A tyrosine on one helix of glutaredoxin, together with a nearby phenylalanine and isoleucine, forms a hydrophobic patch bordered by asparagines and glutamines. This is the site addressed by the 92-residue helical minibinder below.

Target sequence: MIYKLSKDNCPYCNQLEGYLKTKNMQKYNKHIVSVHKEKDPEKYNELVEKGNVLSLPVLMREDGTVLTTGFNIQQINLMLKREFGE

Starting binder: SKDEAFKEEVVDDIVELAELLKGSVAQAFEILKGAVASAIKEGNLRTAFYYVKLFEEKMSGEKGFASVKKKLKEMMNEVKRAMKAAGVPEHQ

A model of the two together, with the target as the first chain:
């Protein structure tokens, strides 16, 4: 299980959210918990601190390991395949 | 052929993403541009080539394609120049 960090007024966050809904990517959603700055600021701030997060969106583990930052399709595919084998 | 299927999946998802964002062919092209740039940066020049080729194949009949046709050709030429400079043939 990993976390997707996002916020309002974040175009790359919108792109990542939409991309994860597409046909070939939606299989990963069962492994992803969304943490939104405006909806869950306490969990968001905890994860930002753990991962030393400097920009959004982020896919990361609870231990603070950042898998991806921003919207990079190649990196997202590589890291999700590596993490979940799908 | 597994590599080719994966590249086709990526382009299919780019097109679907543009639709989910209620975007146009131009928005799909901007997303493709990011994917192509990333592939070039990573040295995956054949991937970049096939992304552009597959996008044209899938989108050339779509409403609004004329708006990106010239830019897509310029992008393909950029990819081909990078491939030539690196000694990478356009196909194997």
């Amino acid at each position: 299980m990993i976390y997707k960090l996002s916020k309002d007024n974040c175009p790359y966050c919108n792109q990542l959210e939409g991309y994860l809904k597409t046909k070939n990517m939606q299989k990963y959603n069962k492994h992803i918990v969304s943490v939104h700055k405006e909806k869950d600021p306490e969990k968001y701030n905890e994860l930002v601190e753990k991962g030393n997060v400097l920009s959004l969106p982020v896919l990361m583990r609870e231990d603070g390991t950042v898998l991806t930052t921003g919207f990079n399709i190649q990196q997202i595919n590589l890291m999700l395949k590596r993490e979940f084998g799908e | 052929s597994k590599d080719e299927a994966f590249k086709e999946e990526v382009v299919d998802d780019i097109v679907e993403l543009a639709e989910l964002l209620k975007g146009s062919v131009a928005q799909a092209f901007e997303i493709l541009k990011g994917a192509v740039a990333s592939a070039i940066k990573e040295g995956n020049l054949r991937t970049a080539f096939y992304y552009v080729k597959l996008f044209e194949e899938k989108m050339s009949g779509e409403k609004g394609f004329a708006s990106v046709k010239k830019k897509l050709k310029e992008m393909m030429n950029e990819v081909k120049r990078a491939m030539k400079a690196a000694g990478v043939p356009e196909h194997q």

Every structure and every verdict on binding here comes from prediction, not measurement.

At the start, the binder's first helix lies across target Tyr19, Phe71 and Ile73, while its second and third helices meet target Gln74. Each variant is made from, and compared with, the best design so far, called the incumbent. Mutations are always in the binder.

## Variant 1: Leu21→Phe

Leu21, in helix 1, only grazes target Asn14 and Gln15. The Leu21→Phe mutation is predicted to compromise affinity severely. No reliable bound arrangement emerges, so it is only an inference that the ring lacks room here.

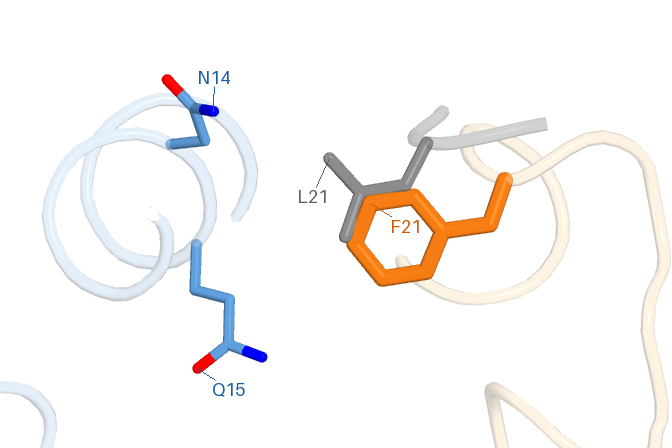
Leu21→Phe is laid onto the earlier design's pose near target Asn14 and Gln15, with the old side chain gray, the new one orange and target residues blue. These views use one predicted model apiece and draw its polar contacts as dashes; the description keeps to bonds found in a majority of the models.

## Variant 2: Gly23→Met

Gly23 sits in a binder loop and has no lasting contact with the target. Modeling suggests that, upon Gly23→Met, the binder gains a great deal of affinity. The methionine rests against target Gln15, as binder Leu21 now does, which plausibly extends the interface. Farther off, binder Glu9 gains a salt bridge to target Lys81 and binder Phe6 reaches target Leu78, while binder Asp13 loses some contacts. This variant becomes the incumbent.

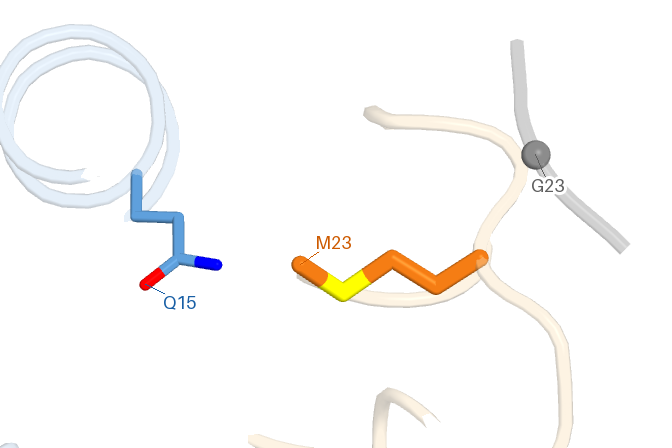
Gly23→Met is shown beside target Gln15.

## Variant 3: Glu9→Leu

Glu9, in helix 1, lies against target Asn24 and pairs with target Lys81. The Glu9→Leu variant is expected to bind more weakly than the incumbent. Leucine cannot form the salt bridge and hardly reaches Asn24, losses that new packing by binder Leu20 and Ser38 apparently does not repay.

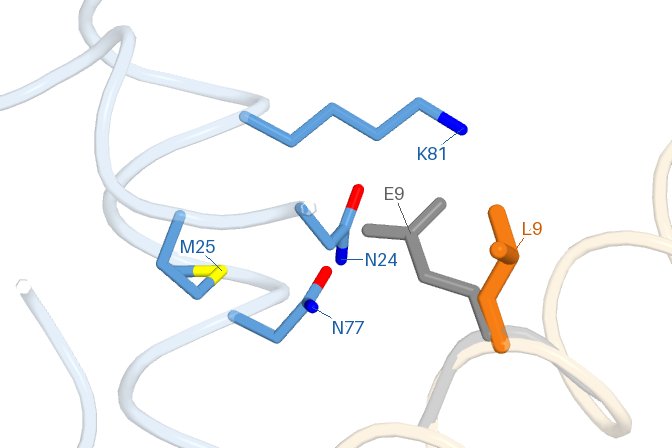
Glu9→Leu is shown with target Asn24, Met25, Asn77 and Lys81.

## Variant 4: Tyr51→His

Tyr51, in helix 3, leans on target Gln74. Following Tyr51→His, the complex shows greatly impaired predicted binding. The binder can no longer be placed with confidence; perhaps the smaller ring cannot cover Gln74 as tyrosine does.

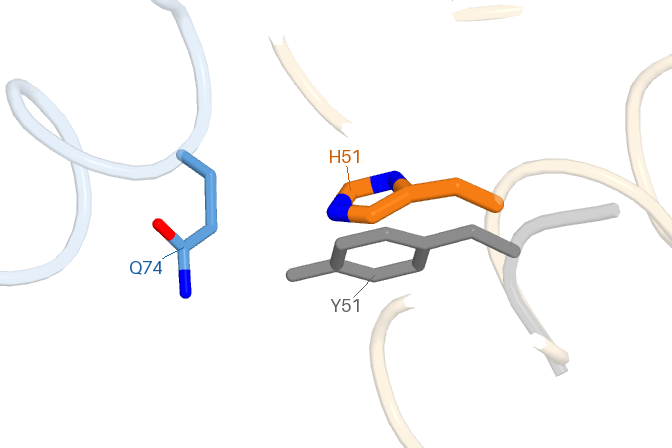
Tyr51→His is laid onto the earlier design's pose beside target Gln74.

## Variant 5: Lys7→Ala + Glu9→Ile

In helix 1, Lys7 has no regular target partner, while Glu9 meets target Asn24 and Lys81. Together, the mutations boost predicted affinity. Ala7 stays clear of the target, and Ile9 gives up the salt bridge and just brushes Asn24, while binder Ser38 gains a hydrogen bond to target Asn72 and contact with target Gln75. The salt bridge thus seems dispensable, but the local contacts do not explain why this pair fares better than Leu9, and neither mutation can be credited alone. Both are carried forward.

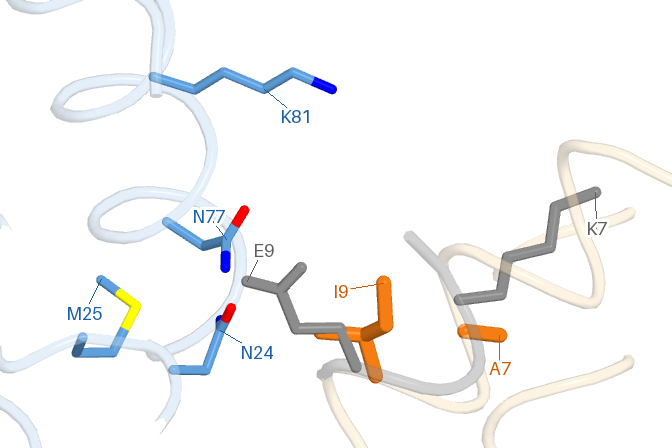
Glu9→Ile + Lys7→Ala is shown with target Asn24, Met25, Asn77 and Lys81.

## Variant 6: Glu16→Asn

Glu16, in helix 1, touches target Thr22 and Lys23 and hydrogen-bonds to the latter's backbone. Modeling suggests that, upon Glu16→Asn, the binder loses much of its affinity. Of these contacts, asparagine keeps only Thr22. The shorter, neutral side chain probably cannot reach the backbone of this target loop.

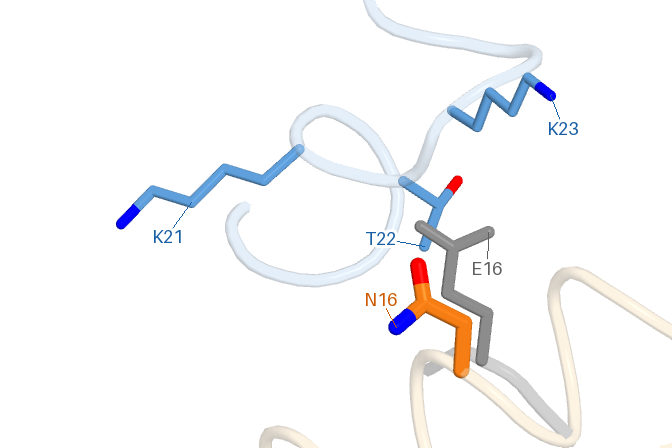
Glu16→Asn is shown with target Lys21, Thr22 and Lys23.

## Variant 7: Lys69→Glu

Lys69, in helix 4, lies away from the interface. The Lys69→Glu variant is expected to bind on par with the incumbent, which stays. Glutamate makes no contact either, so the charge reversal is likely too remote to matter.

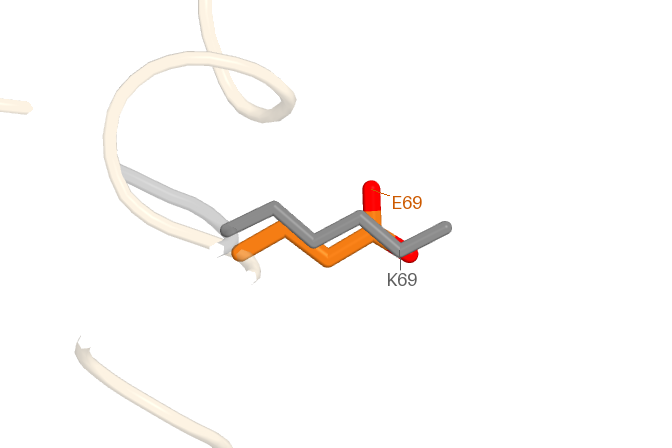
Lys69→Glu is shown with no target residue close enough to draw.

## Variant 8: Glu42→Lys

Glu42, in helix 2, hydrogen-bonds to target Gln74. Following Glu42→Lys, modeled binding is essentially unchanged. Lysine trades that bond for packing against target Leu78, and binder Ser38 shifts its contacts to Gln74. Gains and losses may cancel, and Glu42 is kept.

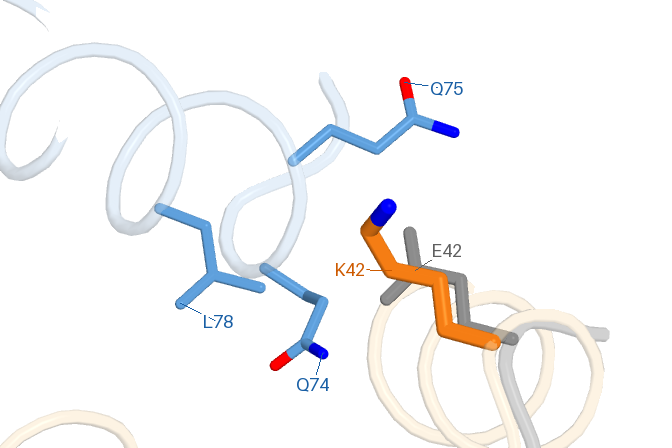
Glu42→Lys is shown with target Gln74, Gln75 and Leu78.

## Variant 9: Leu20→Phe + Ile31→Val

Leu20, in helix 1, skims target Gly18 and Thr22, and Ile31, in helix 2, sits on target Phe71 and Ile73. The pair is predicted to compromise affinity. Phe20 presses against target Gly18 and Lys21, Val31 keeps both partners, and binder Ser38 loses its bond to target Asn72. Valine may fill the patch less well, or the ring may shift the helix; the effects cannot be separated.

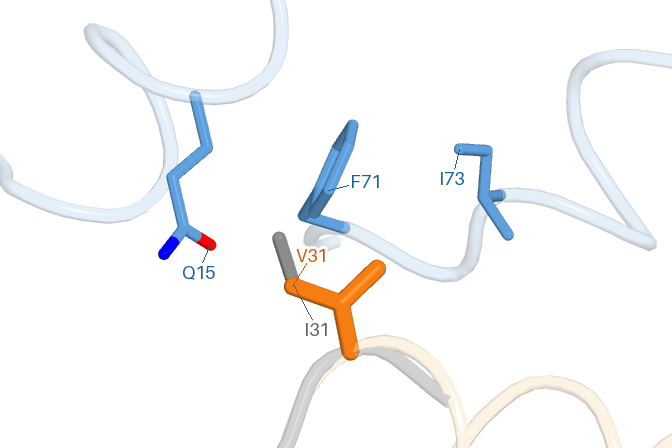
Ile31→Val is shown with target Gln15, Phe71 and Ile73.

## Variant 10: Phe6→Lys

Phe6, early in helix 1, covers target Asn77 and Leu78. Modeling suggests that, upon Phe6→Lys, the binder loses affinity. Lysine finds no stable partner, presumably because a flexible, charged chain prefers water to the surface the ring covers.

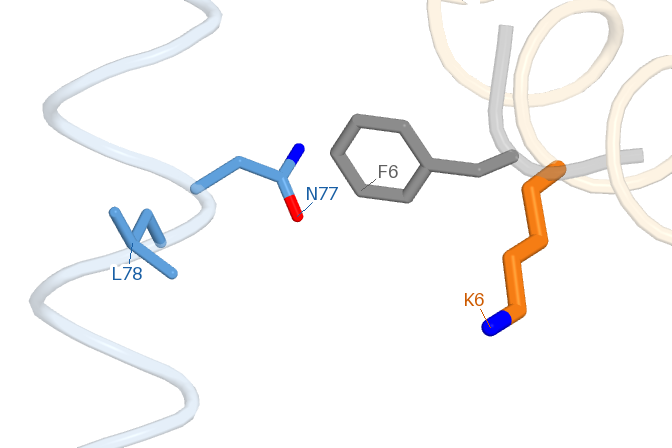
Phe6→Lys is shown with target Asn77 and Leu78.

## Variant 11: Met23→Leu + Ser38→Glu

The loop residue Met23 touches target Gln15, while Ser38, in helix 2, bonds to target Asn72 and contacts target Gln75. This variant is expected to bind about as well as the incumbent. Leu23 lets go of Gln15, whereas Glu38 lies against target Asn72, Gln74 and Gln75 and hydrogen-bonds to the last. One change may offset the other, and neither is kept.

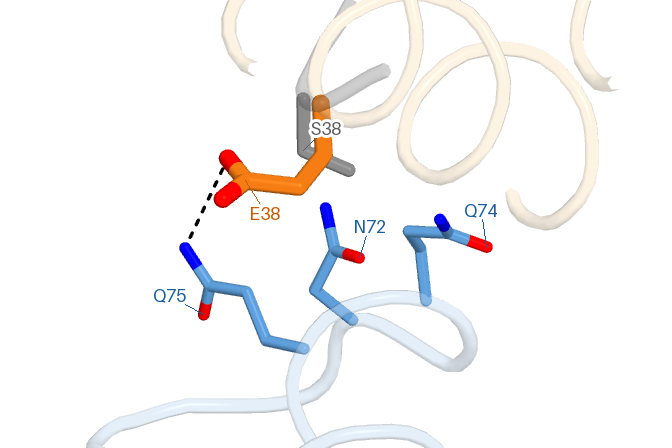
Ser38→Glu is shown with target Asn72, Gln74 and Gln75.

## Variant 12: Tyr51→Asn

In the incumbent, Tyr51 both rests on target Gln74 and hydrogen-bonds to it. Following Tyr51→Asn, predicted binding is sharply impaired. Asparagine scarcely reaches Gln74, and binder Glu42 loses its own bond to that residue. As with histidine, a smaller polar group seems unable to replace tyrosine's reach and broad face.

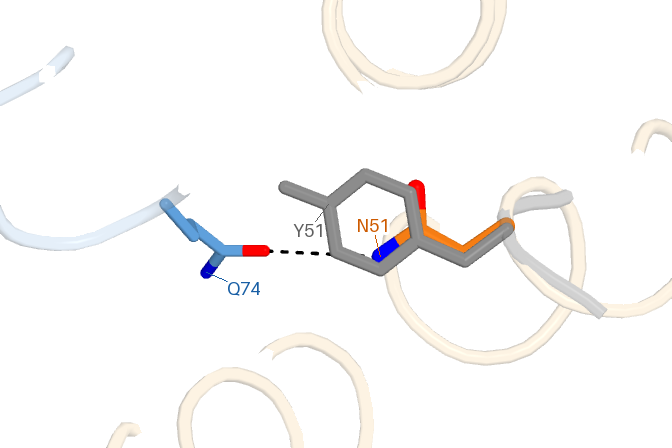
Tyr51→Asn is shown beside target Gln74.

## Variant 13: Gly34→Asn + Thr47→Gln

Gly34, in helix 2, bonds through its backbone to target Asn72, and Thr47, in helix 3, lightly touches target Gln74. The two mutations compromise computed affinity. The backbone bond survives and Gln47 adds a hydrogen bond to Gln74, but binder Ser38 leaves target Asn72 and Gln75 for Gln74. That same shift is tolerated in variant 8, so the contacts offer no clear explanation.

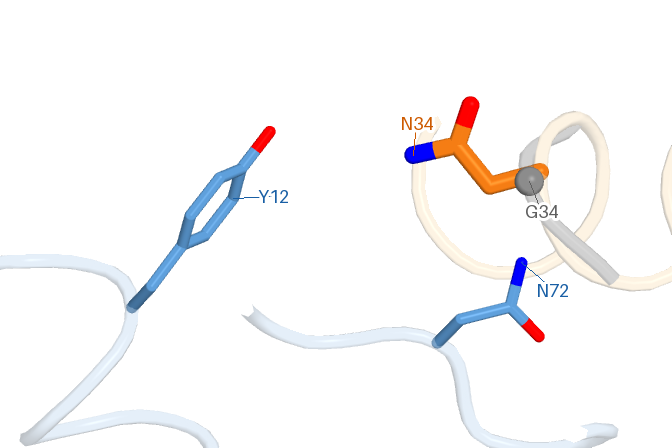
Gly34→Asn is shown with target Tyr12 and Asn72.

## Variant 14: Val10→Ile

Val10, in helix 1, makes only marginal contact with target Ile73 and Asn77. Modeling suggests that, upon Val10→Ile, the binder gains affinity. Isoleucine settles against Asn77, which binder Phe6 releases, and binder Asp13 gains a hydrogen bond to target Tyr19. The extra carbon probably fills a small gap. This variant becomes the incumbent.

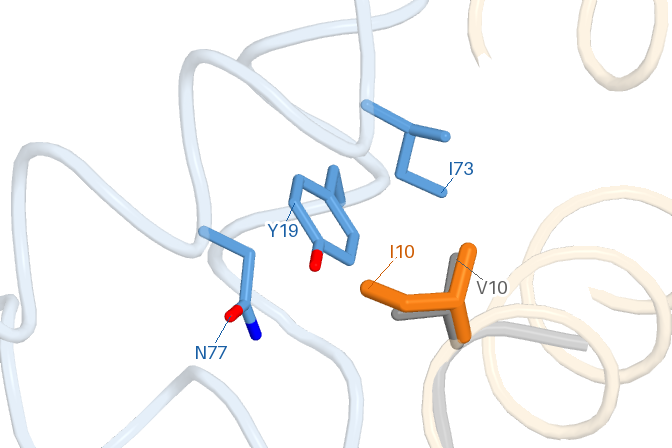
Val10→Ile is shown with target Tyr19, Ile73 and Asn77.

## Variant 15: Ile10→Val + Glu16→Gln

Ile10 contacts target Asn77, while Glu16 touches target Thr22 and bonds to the backbone of target Lys23. This variant is expected to bind far more weakly than the incumbent. Val10 draws back from Asn77, and the bond between binder Asp13 and target Tyr19 disappears, though Gln16 keeps glutamate's contacts. The drop exceeds the earlier gain from isoleucine, hinting that the negative charge near Lys23 also matters.

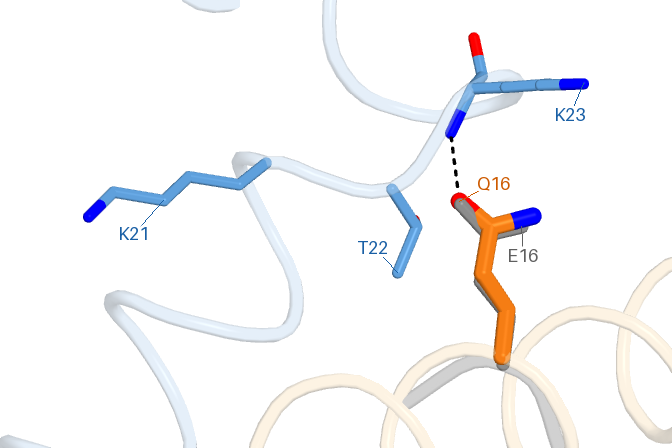
Glu16→Gln is shown with target Lys21, Thr22 and Lys23.

## Variant 16: Gly34→Ser

Gly34 holds target Asn72 by a backbone hydrogen bond. The Gly34→Ser mutation is predicted to spare affinity. Serine preserves the bond, which needs no particular side chain, and is apparently small enough to fit. The incumbent stays.

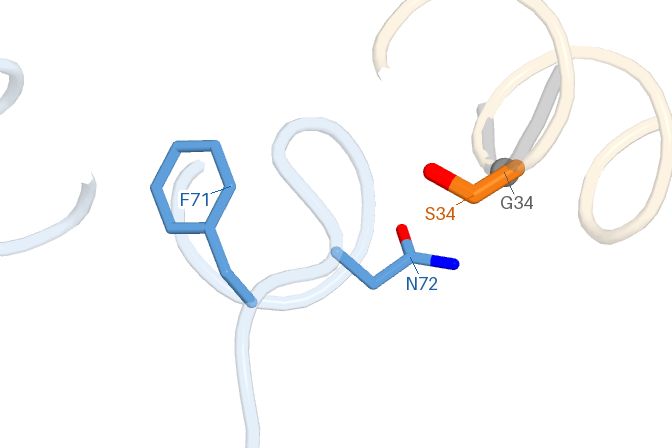
Gly34→Ser is shown with target Phe71 and Asn72.

## Variant 17: Asp13→Ile

Asp13, in helix 1, nestles against target Tyr19 and Asn24 and hydrogen-bonds to both. Modeling suggests that, upon Asp13→Ile, the binder suffers a large loss of affinity. Isoleucine touches both residues, plus target Thr22, Met25 and Ile73, but forms neither bond. Covering polar groups without offering them a partner likely costs more than the wider packing returns.

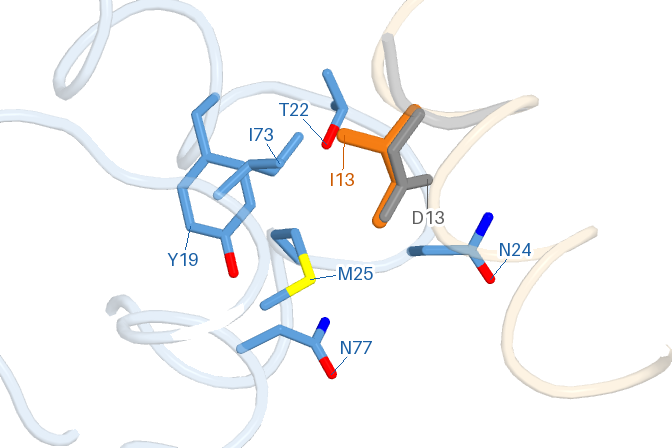
Asp13→Ile is shown with target Tyr19, Thr22, Asn24, Met25, Ile73 and Asn77.

## Variant 18: Val88→Ala

Val88 lies in a loop near the binder's C-terminus, without persistent target contact. The Val88→Ala variant is expected to bind much like the incumbent. Alanine is equally uninvolved, which probably explains the result, and it is not adopted.

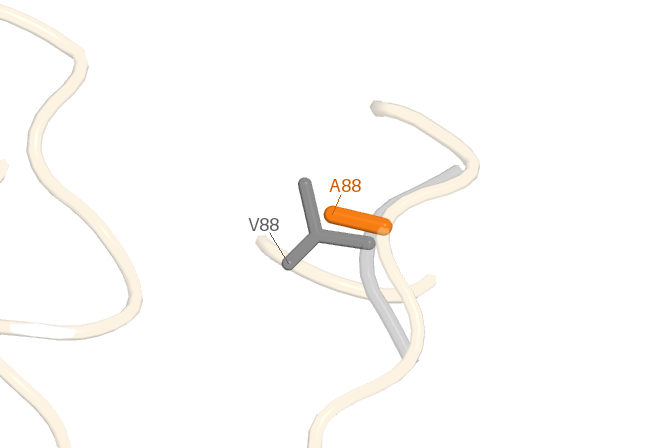
Val88→Ala is shown with no target residue near enough to draw.

## Variant 19: Leu17→Phe

Leu17, in helix 1, fits against target Gly18, Tyr19 and Phe71. Following Leu17→Phe, the complex shows severely impaired predicted binding. The ring keeps those partners and also meets target Gln15 and Ile73. The added contacts may reflect crowding of a space that leucine already fills.

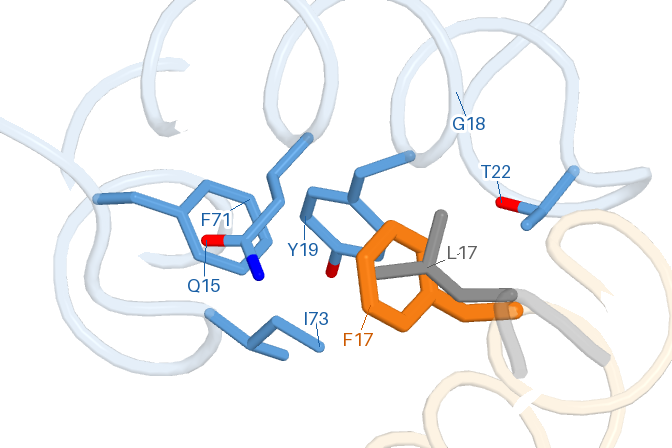
Leu17→Phe is shown with target Gln15, Gly18, Tyr19, Thr22, Phe71 and Ile73.

## The resulting design

The best design is variant 14, which carries Lys7→Ala + Glu9→Ile + Val10→Ile + Gly23→Met. Its predicted binding is far better than that of the start, and its interface is modeled with confidence.

Final binder: SKDEAFAEIIVDDIVELAELLKMSVAQAFEILKGAVASAIKEGNLRTAFYYVKLFEEKMSGEKGFASVKKKLKEMMNEVKRAMKAAGVPEHQ

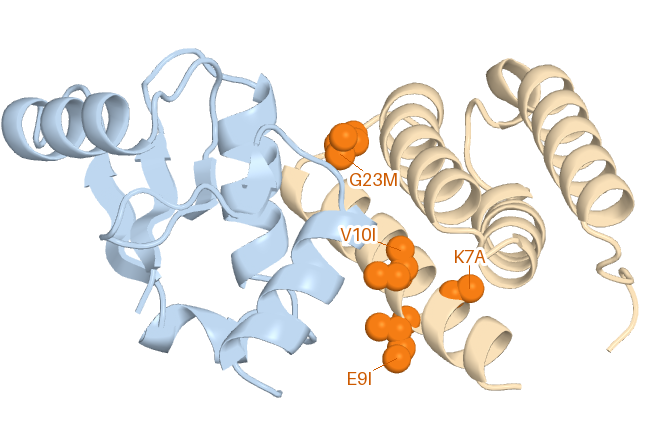
The final complex is shown with the target pale blue, the binder pale orange and side chains that differ from the start as orange spheres.

## What this target wants

The predictions favor well-fitted aliphatic side chains over the patch formed by target Tyr19, Phe71 and Ile73, supplied here by binder Ile14, Leu17 and Ile31, although only Leu17 is varied alone. Hydrophobic packing extends this core at both ends: binder Phe6 and Ile10 meet target Leu78 and Asn77, and binder Leu21 and Met23 meet target Gln15.

Around the core, they favor polar partners of the proper length. These are binder Asp13 for target Tyr19 and Asn24, binder Glu16 for the backbone of target Lys23, and binder Tyr51 for target Gln74. Binder positions 34 and 42 tolerate serine and lysine respectively, and the remote positions 69 and 88 seem indifferent to the changes tried.

The predictions disfavor phenylalanine at binder positions 17 and 21, lysine at 6, shorter side chains at 16 and 51, and a hydrophobic replacement at 13. Touching more of the target is not enough, since the favored side chains appear to fit the available space and give the target's polar groups a partner.